Reading a nanobody's interface with a Clostridiaceae prohead protease, one substitution at a time

The target is the prohead protease from Clostridiaceae, possibly one domain of it: MIMREKLKKDLFDKRITDIVANRIYLIHVPEGEECGDIYIEYMFYNKSKTDYSSNRALYRKHYIQIDIFSIGDFTDLENALEEVLQEKGYCDIESVDGFEEKTKLYTLKYRCTYKERLNA

The binder is a nanobody, and this is the starting design, the first reference: QVQLVESGGGLVQAGGSLRLSCAASGFTFDIIFERWYRQAPGKEREWVAAIEVGDGKTYYADSVKGRFTISRDNAKNTVYLQMNSLKPEDTAVYYCNVLAFDSNGWGNYYWGQGTQVTVSA

Every structure and every ranking below is a computed estimate of how good the interface looks, and no experiment stands behind any of them. Residues are numbered sequentially along each chain shown, so the nanobody numbers don't follow a standard antibody scheme.

Round 1 takes up D55E, in CDR2. Here the predicted binding is about the same as the reference's, so the reference stays as it is. Asp55 has only a marginal contact with the target's Arg4, and Glu55 has an equally marginal one with the target's Lys47. The acidic charge is kept, and with so little contact either way, there is probably little to gain or lose.

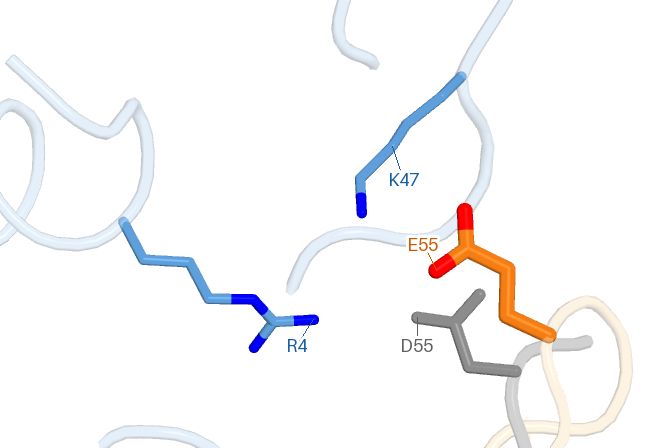
D55E in close-up, with the old side chain in gray, the new one in orange, and the target's Arg4 and Lys47 in blue. Each close-up shows one of several predicted models, with close polar atoms joined by dashes; a bond that most other predictions lack is treated as absent in the text.

Round 2 tries F101M, in CDR3. My guess, following the model, is that F101M leaves binding about unchanged, and the reference is kept. Phe101 packs against the target's Tyr45, and Met101 does the same. Both side chains are large and hydrophobic, which likely explains why one can stand in for the other.

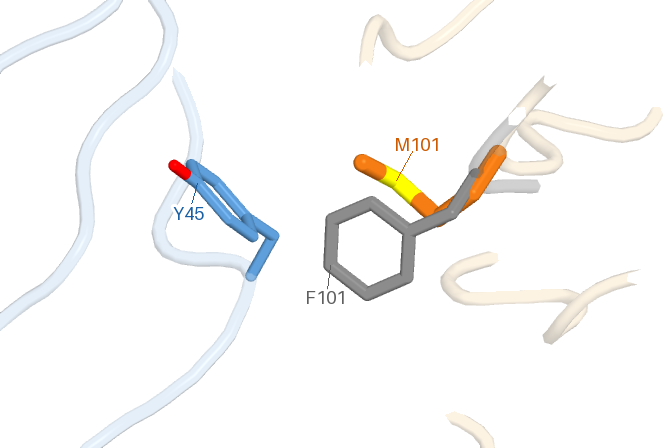
F101M in close-up, beside the target's Tyr45.

Round 3 moves to CDR2 with E52Y. Predicted binding to the target after E52Y: about the same, tentatively, and the reference carries on. Glu52 forms a salt bridge with the target's Arg4. Tyr52 gives that up, packing instead on the target's Ile27 and Phe44 and hydrogen-bonding to the backbone of Phe44. One plausible reading is that the new contacts make up for the lost charge pair.

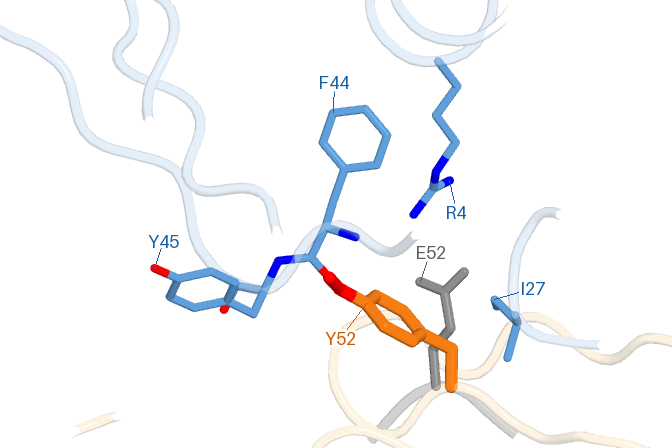
E52Y in close-up, with the target's Arg4, Ile27, Phe44 and Tyr45.

Round 4 tests L99Q, in CDR3. Predicted affinity (L99Q): a large decline from the reference, which therefore stays. Leu99 packs on the target's Met43. With Gln99 the model settles on no reliable placement, so no new contacts can be read. The likely problem is polarity, since glutamine is a poor substitute for a hydrophobic side chain against methionine.

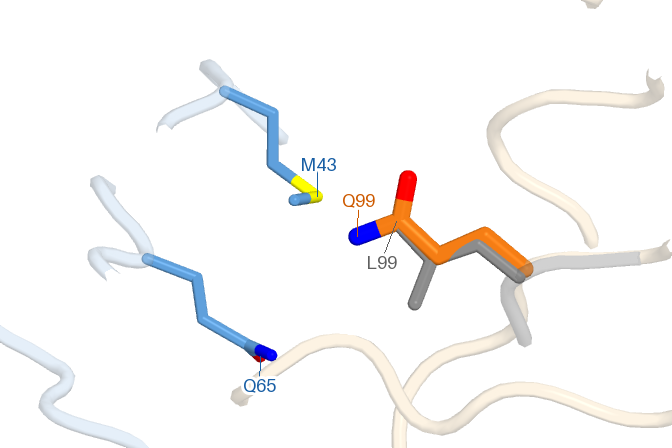
L99Q in close-up, laid onto the earlier design's pose, with the target's Met43 and Gln65.

Round 5 makes two substitutions together, Y59F in CDR2 and Y109L in CDR3. Where both are made, this binder's predicted affinity climbs by a large margin, and the pair becomes the new reference. Tyr59 packs on the target's Ile27, while Phe59 packs on Val29. Tyr109 packs on and hydrogen-bonds to the target's Asp67, while Leu109 packs on Ile27 and Phe69. The whole pose shifts too: the binder's Tyr37 now contacts the target's Glu33, and the binder's Arg45 no longer sits near the like-charged Lys102. More hydrophobic contact may be part of the gain, but the two changes can't be separated.

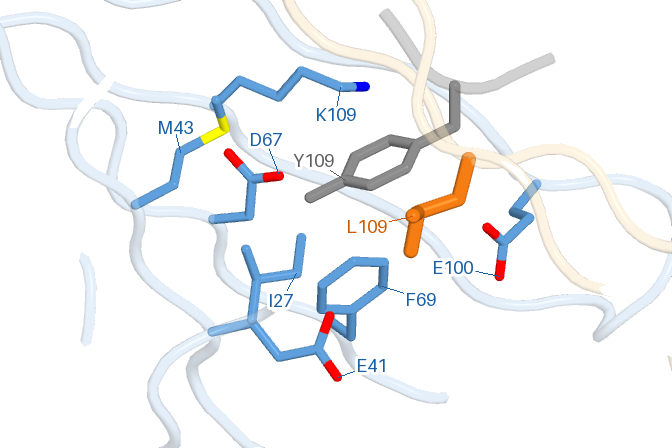
Y109L in close-up, with the target's Ile27, Glu41, Met43, Asp67, Phe69, Glu100 and Lys109.

Round 6 examines G107S, in CDR3. Predicted binding is greatly diminished by it, and the reference holds. Gly107 makes a backbone hydrogen bond to the target's Gln65. Ser107 gets no dependable placement, so the fate of that bond is unknown. Serine is small, but glycine's backbone is uniquely flexible, and this spot may depend on that.

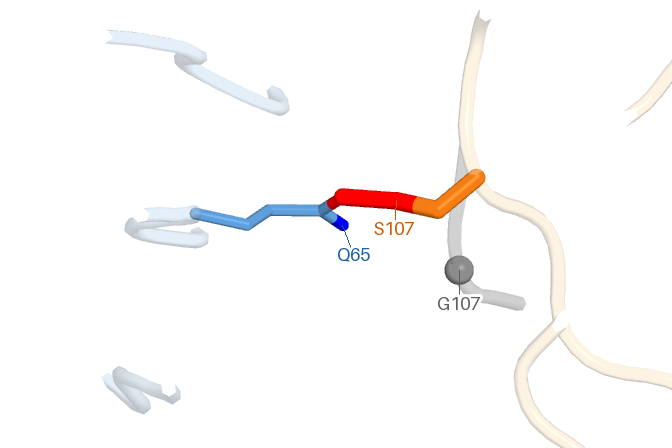
G107S in close-up, beside the target's Gln65.

Round 7 turns to F33A, in CDR1. My guess, again from the model, is that F33A weakens binding severely, so the reference is unchanged. Phe33 packs on the target's Ile27 and His28, and Ala33 keeps no steady contact with the target. The contact between the binder's Tyr37 and the target's Glu33 goes as well. Alanine is probably just too small to fill the space.

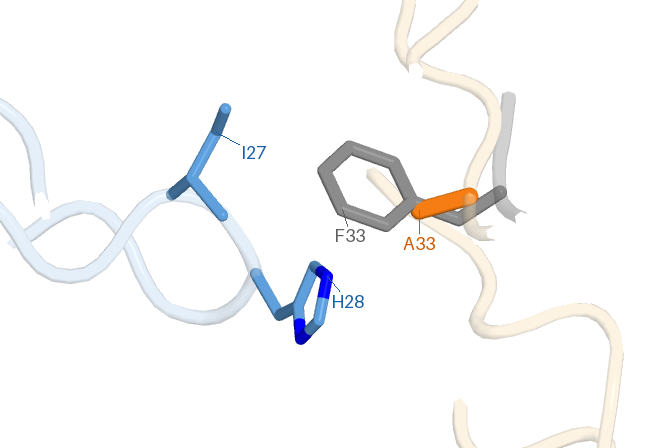
F33A in close-up, with the target's Ile27 and His28.

Round 8 combines two CDR3 substitutions, F101K and L109D. Predicted binding to the target after both: far worse, tentatively, and neither is carried forward. Phe101 packs on the target's Tyr45, and Leu109 on its Ile27 and Phe69. Neither Lys101 nor Asp109 is placed with any confidence. Swapping two hydrophobic side chains for charged ones is a likely cause, though the pair doesn't show which one matters more.

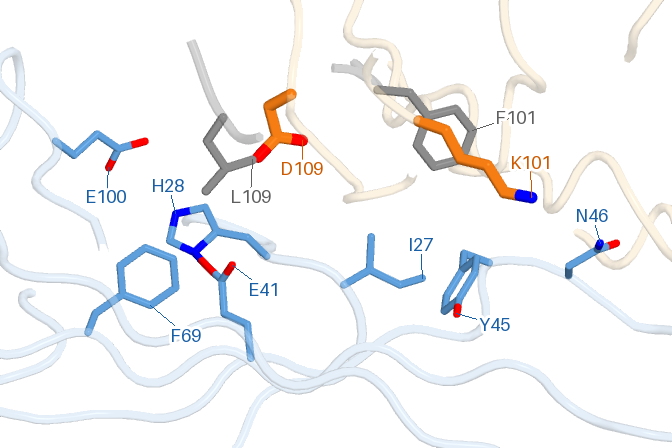
F101K and L109D in close-up, with the target's Ile27, His28, Glu41, Tyr45, Asn46, Phe69 and Glu100.

Round 9 returns to CDR2 with E52S. Predicted affinity (E52S): a large decline from the reference, which stays in place. In the shifted pose Glu52 hydrogen-bonds to the target's His28, and Ser52 has no lasting contact. Serine is shorter and uncharged, so it may simply fail to reach. The binder's Tyr37 also loses its contact with the target's Glu33.

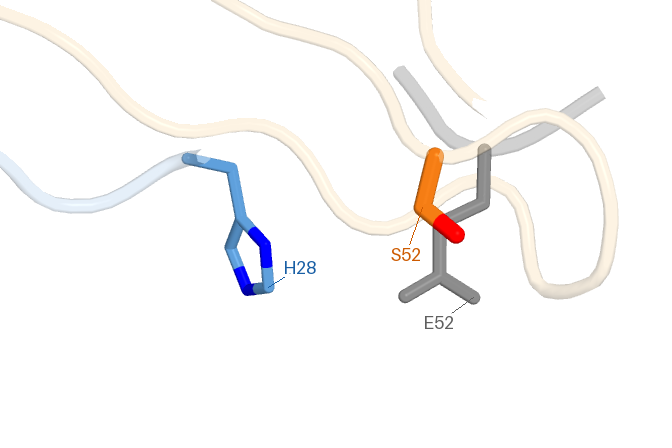
E52S in close-up, beside the target's His28.

Round 10 goes back to CDR1 with F33L. Where F33L is made, this binder's predicted affinity climbs plainly, and Leu33 joins Phe59 and Leu109 in the new reference. Leu33 packs on the same two target residues as Phe33 did, Ile27 and His28. Leucine is still hydrophobic and bulky, which fits with the contact surviving, but the contacts don't explain why the design improves. In fact, the binder's Leu109 loses its packing on Ile27.

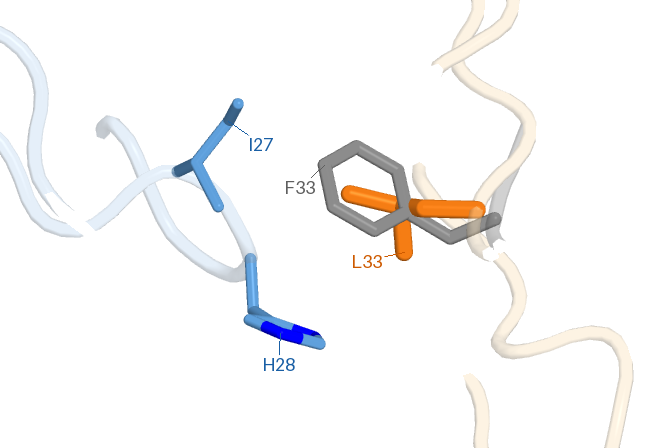
F33L in close-up, with the target's Ile27 and His28.

Round 11 pairs R35P in CDR1 with L109E in CDR3. Predicted binding is greatly diminished by the pair, and the reference stands. Arg35 forms a salt bridge with the target's Glu41, packs on Ile27 and hydrogen-bonds to that residue's backbone. Leu109 packs on the target's Phe69. Neither replacement has a trustworthy placement. Proline can't supply the positive charge that Glu41 was paired with, which may account for some of the loss.

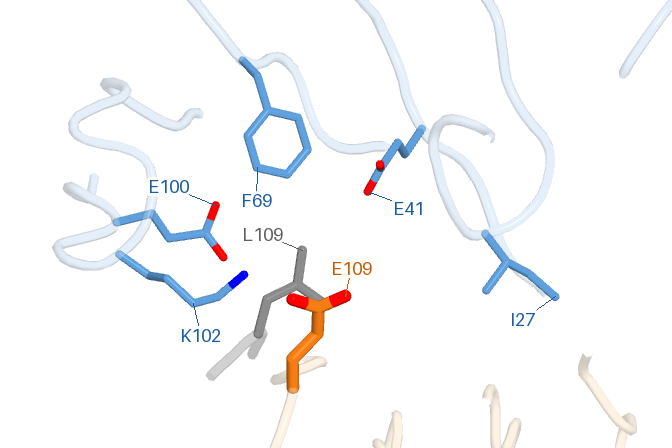
L109E in close-up, with the target's Ile27, Glu41, Phe69, Glu100 and Lys102.

Round 12 pairs two CDR3 substitutions, L99I and W106K. My guess, as the model has it, is that together they weaken binding severely, so the reference is retained. Leu99 packs on the target's Ile27 and Met43. Trp106 covers a wide patch of the target: Glu94, Ser95, Val96, Lys109, Tyr110 and Arg111. The model places neither new side chain reliably. Losing tryptophan's broad aromatic surface is the likelier culprit, since isoleucine is so close to leucine, but this round can't prove it.

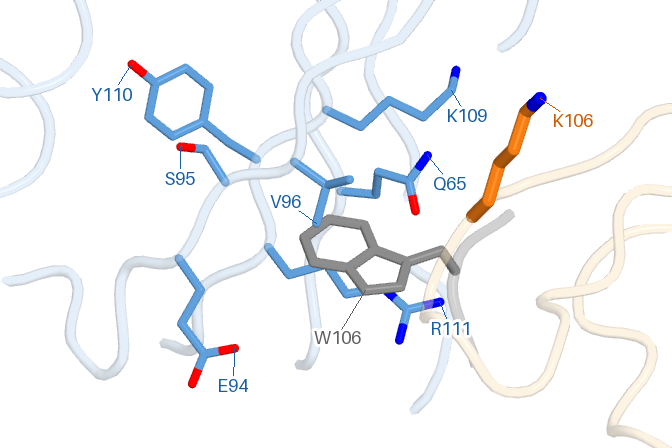
W106K in close-up, with the target's Gln65, Glu94, Ser95, Val96, Lys109, Tyr110 and Arg111.

Round 13 pairs R35Y in CDR1 with W106L in CDR3. Predicted binding to the target after both: far worse, tentatively, and the reference doesn't move. Arg35's salt bridge to the target's Glu41 and Trp106's wide patch are both at stake, and again neither new residue can be placed with confidence. Tyrosine lacks arginine's positive charge and leucine is much smaller than tryptophan, so either swap could be costly.

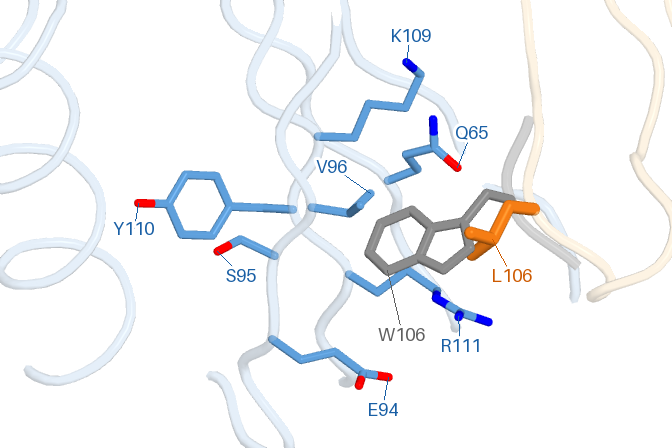
W106L in close-up, laid onto the earlier design's pose, with the target's Gln65, Glu94, Ser95, Val96, Lys109, Tyr110 and Arg111.

Round 14 pairs G107H with L109N, both in CDR3. Predicted affinity (G107H with L109N): a large decline from the reference, which remains. His107 keeps the backbone hydrogen bond to the target's Gln65 and adds packing on Met43, Tyr45 and Gln65. Asn109 swaps packing on the target's Phe69 for a hydrogen bond to Glu41. Elsewhere, the binder's Tyr37 loses Glu33 and its Trp47 loses Val29. Polar asparagine is a poor match for Phe69, which may contribute. More contacts at one position clearly don't guarantee a better prediction.

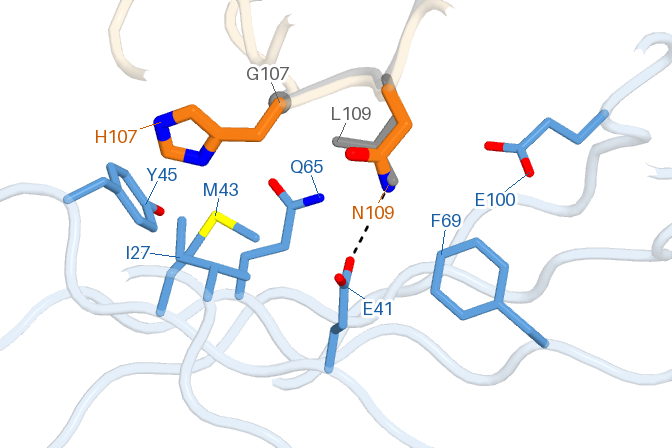
G107H and L109N in close-up, with the target's Ile27, Glu41, Met43, Tyr45, Gln65, Phe69 and Glu100.

Round 15 pairs L99V with G107Q, again in CDR3. Where both are made, this binder's predicted affinity slips plainly, and the reference is kept. Val99 still packs on the target's Ile27 but no longer on Met43, as might be expected of a smaller side chain. Gln107 keeps the backbone hydrogen bond to Gln65 and adds packing on Met43 and Tyr45. The share of each in the loss is unknown.

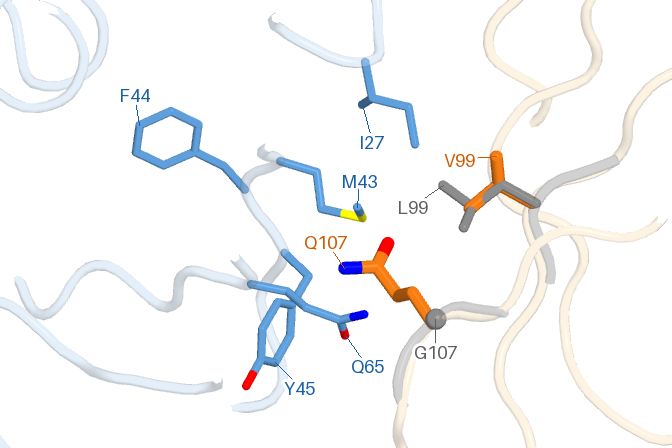
L99V and G107Q in close-up, with the target's Ile27, Met43, Phe44, Tyr45 and Gln65.

Round 16 pairs E52D in CDR2 with G105I in CDR3. Predicted binding is greatly diminished by the pair, and the reference stays. Both original residues have only slight contacts, Glu52 with the target's His28 and Gly105 with its Arg111, and neither replacement is placed reliably. The contacts don't explain so large a drop.

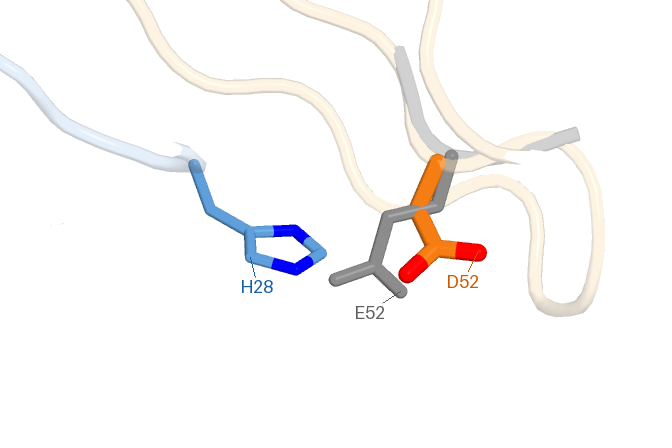
E52D in close-up, laid onto the earlier design's pose, beside the target's His28.

The best design overall is therefore the one from round 10, carrying Y59F, Y109L and F33L, and it is predicted to be far better than the start: QVQLVESGGGLVQAGGSLRLSCAASGFTFDIILERWYRQAPGKEREWVAAIEVGDGKTFYADSVKGRFTISRDNAKNTVYLQMNSLKPEDTAVYYCNVLAFDSNGWGNLYWGQGTQVTVSA

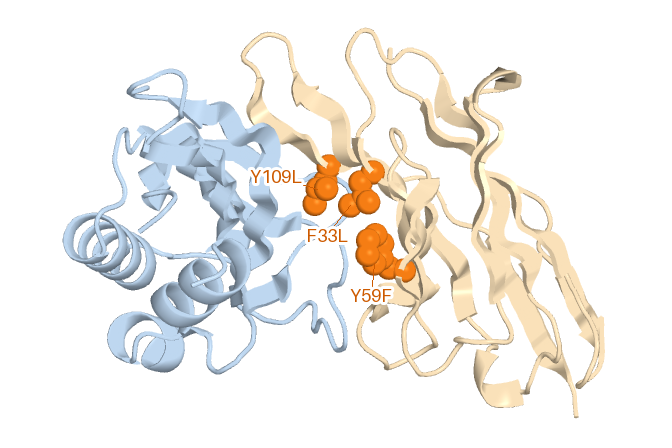
The whole complex, with the target in pale blue, the binder in pale orange, and the side chains that differ from the start as orange spheres.

What does this target want from a binder? The predictions favor a mostly hydrophobic contact surface with one well-placed positive charge. At binder position 33, facing the target's Ile27 and His28, they favor a bulky hydrophobic side chain: leucine over phenylalanine, and not alanine. Leucine at 99 suits Ile27 and Met43. Glutamine there fails on its own, while isoleucine and valine were seen only in losing pairs. Position 101, against Tyr45, accepts phenylalanine or methionine, and lysine looks risky.

Leucine at 109, near Phe69, arrived together with phenylalanine at 59, so the credit is shared. Aspartate, glutamate and asparagine at 109 all appeared in losing pairs, which argues for keeping it hydrophobic. Arginine at 35, paired with Glu41, and tryptophan at 106, on its wide patch, also look worth keeping, though neither was ever changed alone.

Glycine at 107 is best left alone: serine fails by itself, and histidine and glutamine fail in company. At 52, tyrosine was tolerated in the starting pose, but serine was costly in the later one, so glutamate is the safer choice. Position 55 seems indifferent to aspartate or glutamate. Above all, the predictions advise against putting polar or charged side chains where the binder meets Ile27, Met43, Tyr45 and Phe69, and against shrinking the side chains that fill those contacts.